Engineer: What surface does the nanobody cover on our target, a putative bacterial transcriptional regulator?

Analyst: A mostly helical one. Helices and loops from early in the target's chain join a helical stretch near its end, presenting leucines, alanines and tryptophans among scattered charges. All the structures and outcomes here are computational predictions, judged at the interface rather than measured.

Engineer: The target sequence is: MIDLVFGRWTTPVLWVLNHHGKLRFTEVQKLLPDCTPKVLTQRLRQLEADGLVTRTYYAEMPPRVEYESTELARTLIPVFNALADWSDQHLAEVLAARAAYQGD

The starting nanobody is: EVQLLESGGGLVQPGGSLRLSCAASGFDSEFDVLSWVRQAPGKGPEWVSGIKLINGRTYYADSVKGRFTISRDNSKNTLYLQMNSLRAEDTAVYYCARYLGLLLLVSSGYRGQGTLVTVSS

Co-folded model of the target and the binder:
Amino acid sequence: MIDLVFGRWTTPVLWVLNHHGKLRFTEVQKLLPDCTPKVLTQRLRQLEADGLVTRTYYAEMPPRVEYESTELARTLIPVFNALADWSDQHLAEVLAARAAYQGD
Amino acid sequence: EVQLLESGGGLVQPGGSLRLSCAASGFDSEFDVLSWVRQAPGKGPEWVSGIKLINGRTYYADSVKGRFTISRDNSKNTLYLQMNSLRAEDTAVYYCARYLGLLLLVSSGYRGQGTLVTVSS
Repeated sequence: MIDLVFGRWTTPVLWVLNHHGKLRFTEVQKLLPDCTPKVLTQRLRQLEADGLVTRTYYAEMPPRVEYESTELARTLIPVFNALADWSDQHLAEVLAARAAYQGD
Repeated sequence: EVQLLESGGGLVQPGGSLRLSCAASGFDSEFDVLSWVRQAPGKGPEWVSGIKLINGRTYYADSVKGRFTISRDNSKNTLYLQMNSLRAEDTAVYYCARYLGLLLLVSSGYRGQGTLVTVSS
């Protein structure tokens, strides 16, 4: 639980894998362009260690590595959906507040 | 590096229409929220409209509902604002902005230089 909260990019990585299926490292980067390669590597390794992501190696030339969320990770989908619902209902309020704030 | 470039501003009569464009380079994340913000002379910034890329849902300030339409061309990575039934109070510099989603509070947003819309008879 705590490790799921501490990573700035942890939930976004799980979101893209839950919704896009198996992805290569570069495909995850494309979906999360502000996440540096170092941070993305750290998050994927953390998620693999926590049983939330599976890394699969394909012995090809060049080698191919893919990442996929586990069944355990998919149990978080209702939590992600609750966040998405809140965002859908309140995004206008948040954006209006951000626009009015002048603390550049 | 992210760059946002607004265009399509100009002088228009009350009741007229304009279409603003925002060309973006270098990113397309389904967590992104794209929006339009305007700043009238002597006033603070005012949020106008937004679109969530993950589901295409659109949002409007009460002041522009029914008159403005936000849209995005995914193939061109371009954000649009169709402004109809323009009023003098719509006169402002219009900026497009990109925000990472609520889960990614790492950015206050990127915005461009803006495009001036003047509504005057």

What happens on swapping binder lysine 52 to tyrosine in CDR2 and leucine 103 to aspartate in CDR3, numbering sequentially along the chain?

Analyst: That variant scores far below the start. Lys52 originally forms a salt bridge with target Asp88, hydrogen bonds to Ser87 and rests against Leu91, while binder Leu103 meets target Leu83. The variant cannot be placed reliably. Losing a charge pair could hurt, as could putting a carboxylate against a greasy surface.

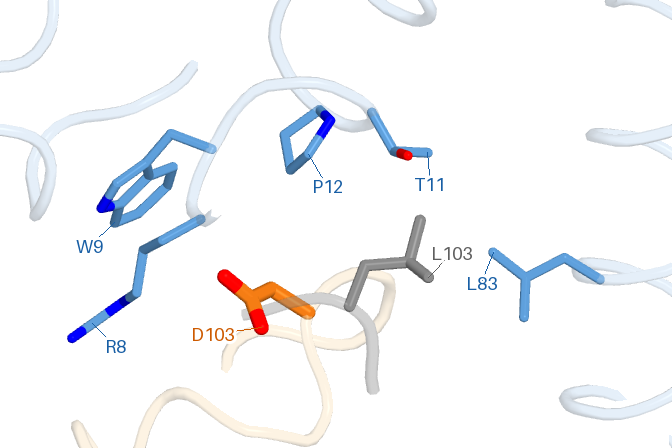
Binder leucine 103 to aspartate, with the old side chain gray, the new one orange and target residues, including Trp9, Pro12 and Leu83, blue. Here and below, any dashes link polar atoms that lie close in one sampled model; the text counts only contacts that most of the models share.

Engineer: What about lysine 52 to phenylalanine alone?

Analyst: Predicted binding is weaker than the start's, with no dependable pose. A phenyl ring can cover a leucine but cannot pair with target Asp88, which suggests that the lysine's charge matters.

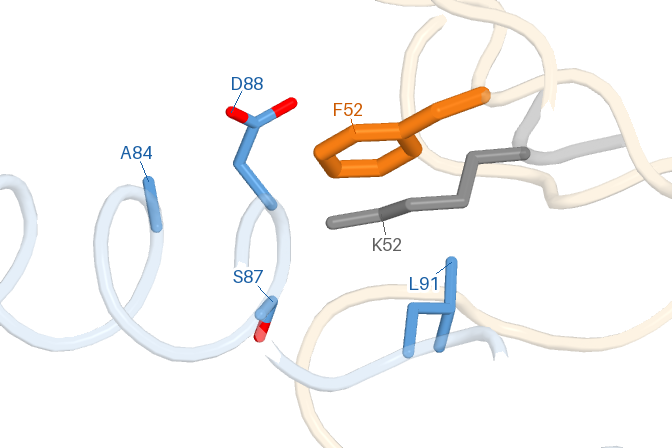
Binder lysine 52 to phenylalanine, near target Ser87, Asp88 and Leu91.

Engineer: And serine 29 to tryptophan in CDR1, with arginine 98 to glutamine in CDR3?

Analyst: The pair is predicted to be harmful. In the start, Ser29 hydrogen bonds to the backbone of target Leu31 and lies against Pro33, and binder Arg98 pairs with target Asp34. The new arrangement is uncertain. Tryptophan may be too bulky, and glutamine cannot form a salt bridge.

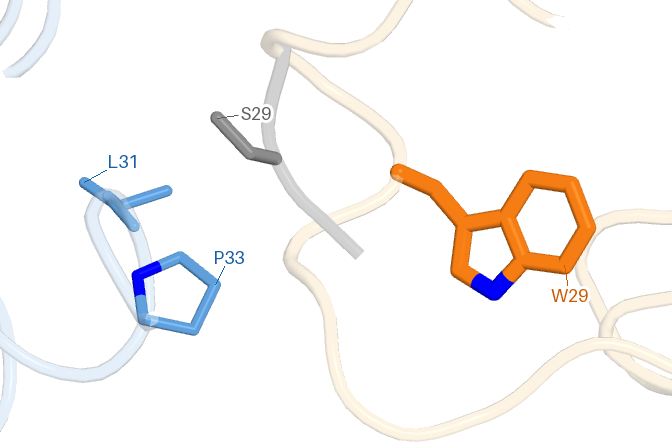
Binder serine 29 to tryptophan, overlaid on the earlier pose beside target Leu31 and Pro33.

Engineer: How does phenylalanine 27 to methionine in CDR1 fare with lysine 52 to asparagine?

Analyst: It is inferior to the start by the score. The ring that touches target Pro33 disappears along with the charge facing target Asp88. No trustworthy pose emerges, so I can only infer that the short, neutral asparagine is part of the problem.

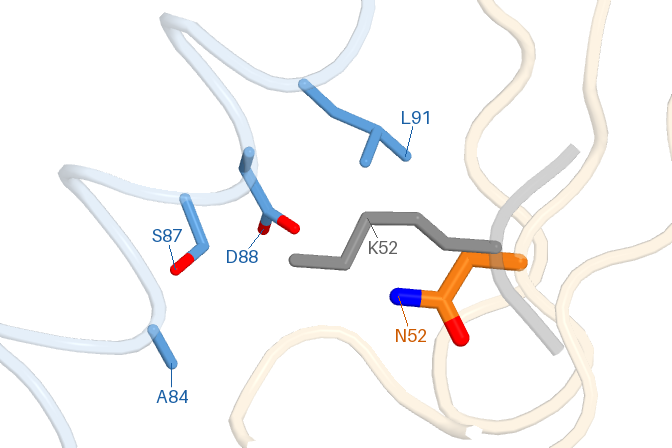
Binder lysine 52 to asparagine, near target Ser87, Asp88 and Leu91.

Engineer: What does serine 35 to threonine do in CDR1?

Analyst: It is predicted to be harmless, scoring about level with the start. Serine only grazes target Leu95, whereas threonine, with its extra methyl, settles against it. Binder Leu100 also reaches target Trp9. The added contact brings no clear benefit, so serine stays.

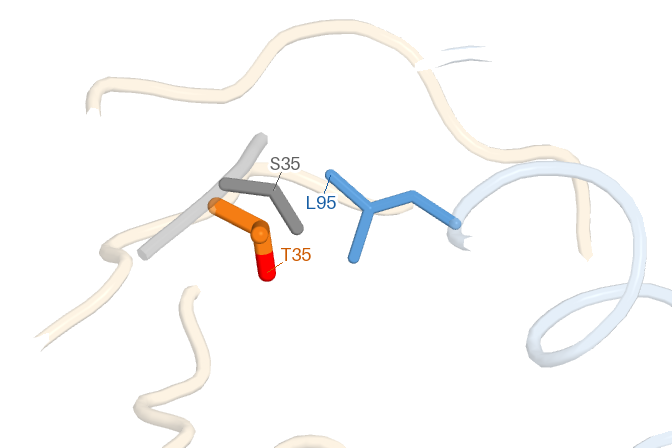
Binder serine 35 to threonine, beside target Leu95.

Engineer: Suppose we combine serine 29 to proline and valine 33 to leucine, both in CDR1?

Analyst: That is predicted to destabilize the complex greatly. Proline lacks serine's ability to donate a hydrogen bond to target Leu31, and it constrains the loop. Val33 already fits against target Leu91 and Leu95, where a longer side chain might crowd. Without a credible pose, either explanation remains open.

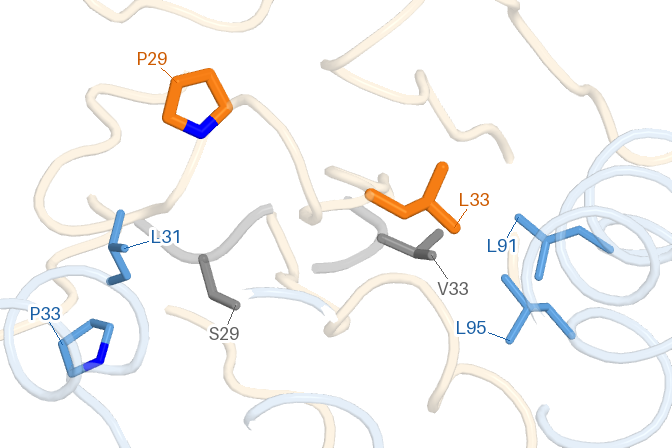
Binder serine 29 to proline and valine 33 to leucine, with target Leu31, Pro33, Leu91 and Leu95.

Engineer: And tyrosine 59 to isoleucine in CDR2?

Analyst: It scores below the start. Tyr59 hydrogen bonds to the backbone of target Asp88 and spreads across that residue, Leu91 and Ala92. Isoleucine's placement is unresolved, but it has no hydroxyl and probably covers less of this helix.

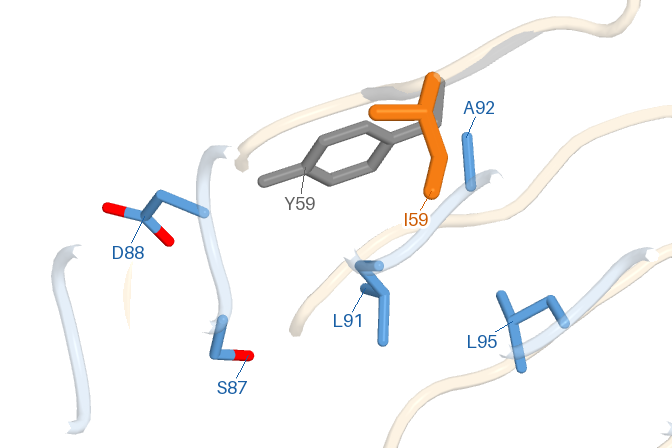
Binder tyrosine 59 to isoleucine, overlaid on the earlier pose near target Asp88, Leu91 and Ala92.

Engineer: What about phenylalanine 31 to tyrosine in CDR1?

Analyst: Predicted binding is stronger, and this variant becomes the current lead. Phenylalanine sits among target Pro12, Trp15, Val16 and Leu32. Tyrosine lies against target Trp15 and Leu31 and hydrogen bonds to Trp15 and His20, so its hydroxyl seems to suit the patch's polar edge. Binder Leu100 gains contact with target Trp9, Leu32 and Pro33, although some CDR2 contacts go, including Lys52's hydrogen bond to target Ser87.

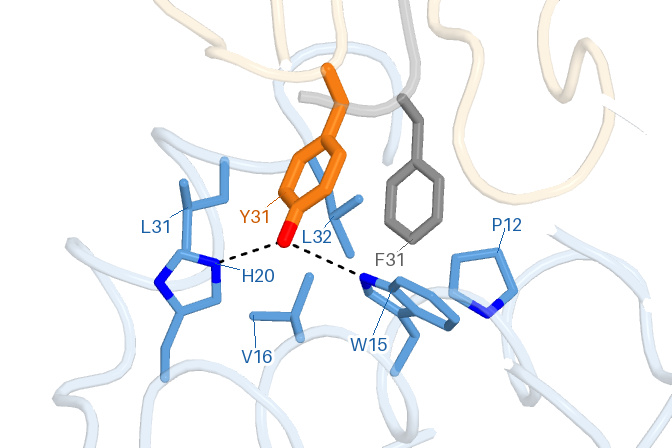
Binder phenylalanine 31 to tyrosine, among target Trp15, His20, Leu31 and Leu32.

Engineer: From that lead, what follows from tyrosine 31 to phenylalanine plus serine 107 to aspartate in CDR3?

Analyst: The variant scores below the current lead. Position 31 keeps its nonpolar contact but gives up the hydrogen bonds, undoing a favorable swap. Ser107 hydrogen bonds to target Asp34, whereas aspartate puts a like charge beside it. Repulsion may add to the loss, though its share is unknown.

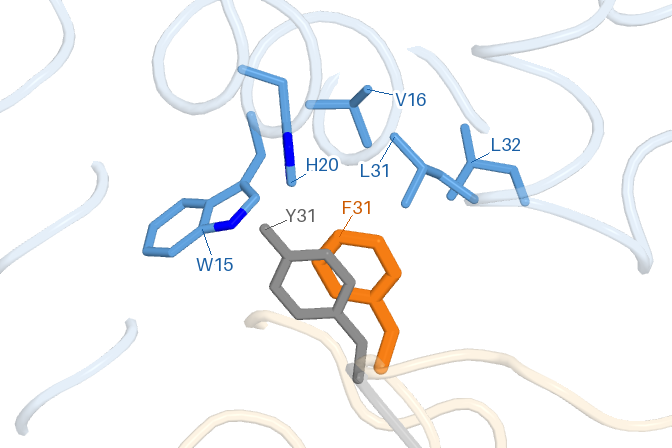
Binder tyrosine 31 to phenylalanine, among target Trp15, Val16, His20 and Leu31.

Engineer: How about serine 29 to arginine with tyrosine 31 to tryptophan?

Analyst: Predicted binding is much weaker. In the current lead, both positions touch target Leu31 and both supply hydrogen bonds. The larger replacements may not fit there, but the prediction gives no firm geometry to check that against.

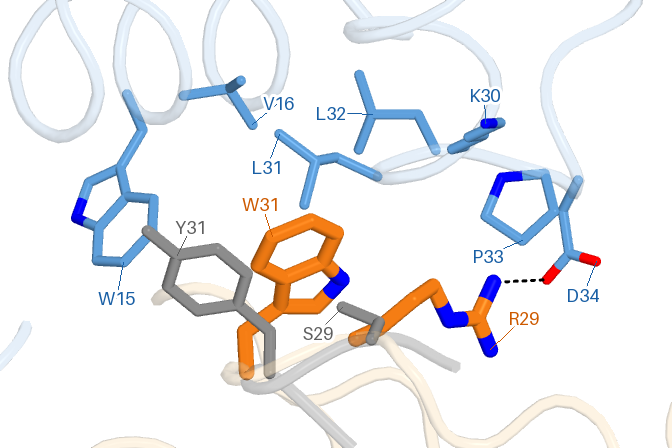
Binder serine 29 to arginine and tyrosine 31 to tryptophan, near target Trp15, Leu31 and Pro33.

Engineer: And tyrosine 31 to threonine with leucine 105 to glycine in CDR3?

Analyst: Together they are predicted to be very harmful. Thr31 merely brushes target Leu32, losing the bonds to Trp15 and His20. Binder Leu105 lies along target Leu91, Val94, Leu95 and Arg98, while glycine makes no lasting contact. The binder also shifts, plausibly because two substantial side chains vanish at once.

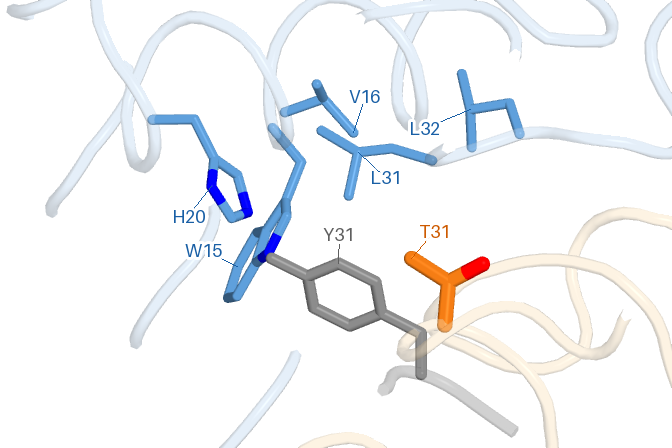
Binder tyrosine 31 to threonine, near target Trp15, His20 and Leu32.

Engineer: What comes of serine 29 to leucine with lysine 52 to tyrosine?

Analyst: That variant is far inferior by the score, and its pose is unsettled. It removes both the small hydrogen bond donor beside target Leu31 and the positive partner of target Asp88. The result matches the other losses involving these positions without separating their effects.

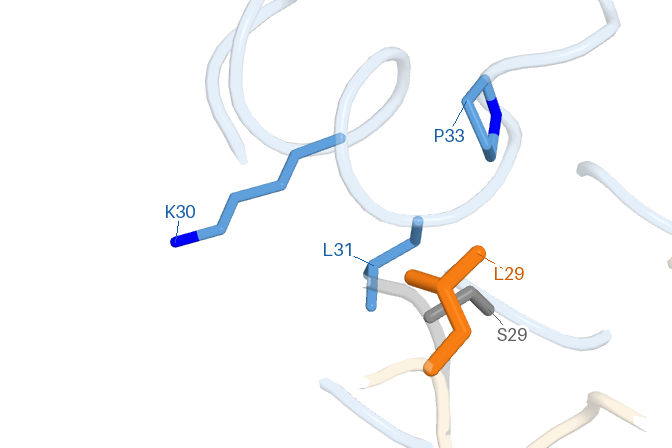
Binder serine 29 to leucine, beside target Lys30, Leu31 and Pro33.

Engineer: And the binder's arginine 98 to leucine by itself?

Analyst: It is predicted to destabilize the complex severely, leaving no convincing pose. Leucine cannot replace the salt bridge to target Asp34. Since nothing else is swapped, this points to the arginine as an anchor, probably through its charge and reach.

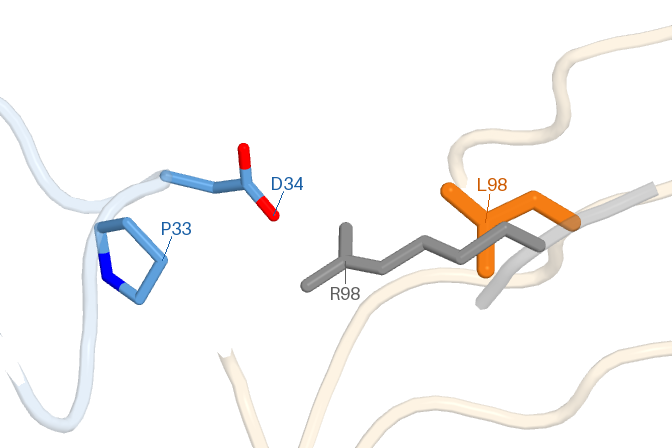
Binder arginine 98 to leucine, near target Pro33 and Asp34.

Engineer: What about glycine 101 to valine and leucine 102 to isoleucine in CDR3?

Analyst: The pair is predicted to be helpful, and both swaps join Tyr31 in the current lead. Glycine has no consistent partner, whereas valine reaches target Leu91. Ile102 keeps the contacts with target Pro12 and Trp15 and adds Leu32. Binder Leu105 now meets target Trp9 and Pro12. Better nonpolar coverage may outweigh the losses elsewhere, which include binder Asn55's hydrogen bond to target Asp88.

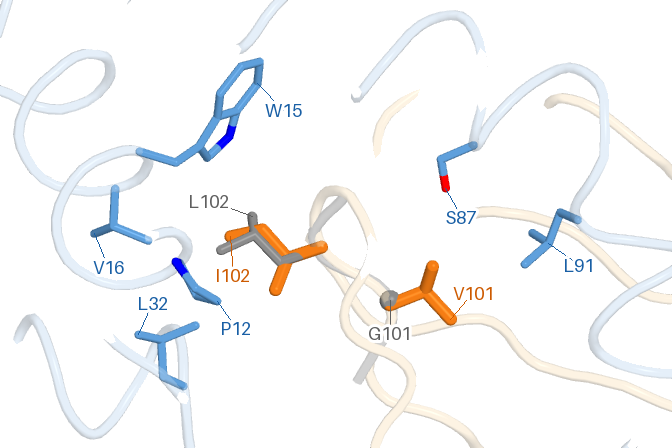
Binder glycine 101 to valine and leucine 102 to isoleucine, with target Pro12, Trp15, Leu32 and Leu91.

Engineer: How does lysine 52 to aspartate fare with serine 108 to glycine in CDR3?

Analyst: It scores below the current lead. Asp52 holds neither target Asp88 nor Leu91, and binder Tyr59 loses its hydrogen bond to the Asp88 backbone. Position 108 only skims the target either way, making the charge reversal the likelier cause, though it is not isolated.

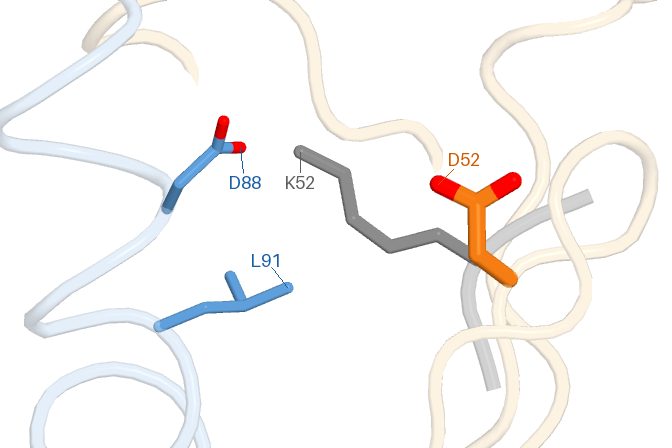
Binder lysine 52 to aspartate, near target Asp88 and Leu91.

Engineer: And tyrosine 99 to valine with valine 106 to aspartate, both in CDR3?

Analyst: Predicted binding weakens. Tyr99 rests on target Leu95, which the shorter valine hardly reaches. Val106 leans on the target's Arg98 and bonds to it through the binder backbone, and aspartate trades that for a salt bridge. The new charge pair apparently does not repay what is lost.

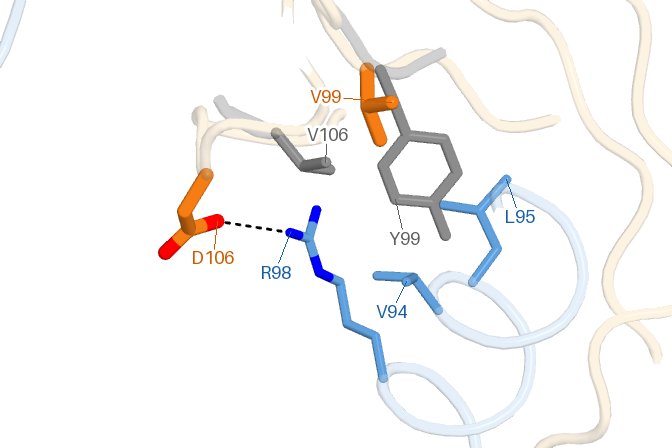
Binder tyrosine 99 to valine and valine 106 to aspartate, near target Val94, Leu95 and Arg98.

Engineer: What about aspartate 28 to glutamate in CDR1 with serine 108 to glycine?

Analyst: This variant is superior by the score, so both swaps enter the current lead. Asp28 touches target Lys30, but glutamate has no stable partner, and position 108 still just skims target Asp34 and Arg98. Elsewhere, binder Phe27, Glu30 and Val33 gain contact with target Lys30, Leu31 and Leu95, respectively, while binder Arg57 and Tyr59 lose interactions with target Asp88. The swapped residues' own contacts do not explain the gain.

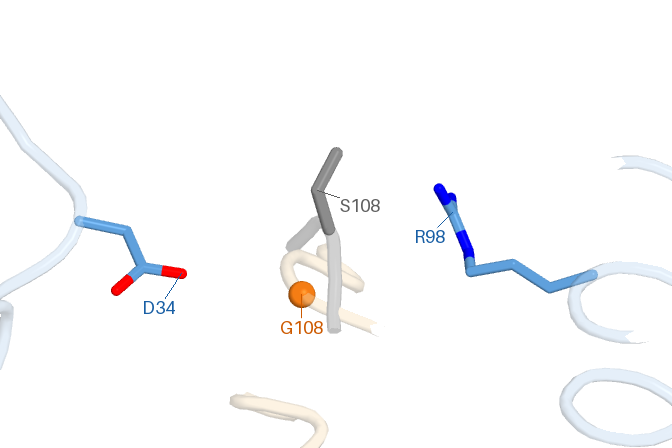
Binder serine 108 to glycine, near target Asp34 and Arg98.

Engineer: And isoleucine 102 to leucine?

Analyst: Predicted binding is essentially unchanged, and isoleucine stays. Leucine keeps target Pro12 and Trp15 but lets go of Leu32. That contact therefore seems dispensable, which suggests that Val101 supplies most of the benefit of the earlier paired swap.

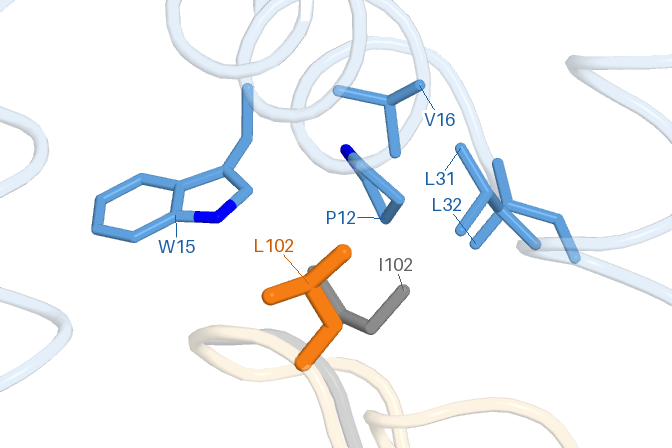
Binder isoleucine 102 to leucine, among target Pro12, Trp15 and Leu32.

Engineer: Which design is best overall?

Analyst: The one carrying Glu28, Tyr31, Val101, Ile102 and Gly108. It scores far above the start and has a confidently predicted interface. Its sequence is: EVQLLESGGGLVQPGGSLRLSCAASGFESEYDVLSWVRQAPGKGPEWVSGIKLINGRTYYADSVKGRFTISRDNSKNTLYLQMNSLRAEDTAVYYCARYLVILLLVSGGYRGQGTLVTVSS

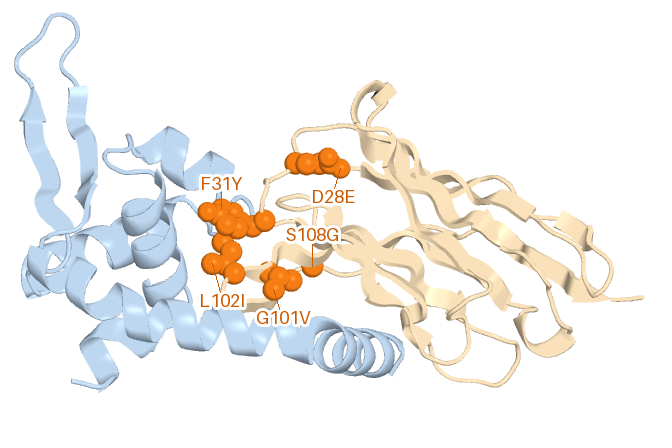
The whole final complex, with the target pale blue, the binder pale orange and side chains that differ from the start as orange spheres.

Engineer: So what does this target want from a binder?

Analyst: The predictions favor a nonpolar CDR3 supported by well-placed polar partners. Binder residues 100 to 105 cover target Trp9, Pro12, Trp15, Leu83 and Leu91, with valine preferred at 101 and either isoleucine or leucine at 102. Binder Val33, Trp47, Tyr59 and Tyr99 supply aliphatic and aromatic surface along the helix bearing target Leu91 and Leu95.

For polar partners, they favor binder Lys52 opposite target Asp88, binder Arg98 opposite target Asp34, and a tyrosine at 31 that lies on target Trp15 and hydrogen bonds to His20. Serines at binder 29 and 107 also look worth keeping, though that evidence comes only from paired swaps.

They disfavor removing either positive charge or replacing Tyr59 with isoleucine. Less certainly, they argue against bulk or proline at binder 29, acids at 103 or 107, and shrinking the side chains at 31, 99 or 105.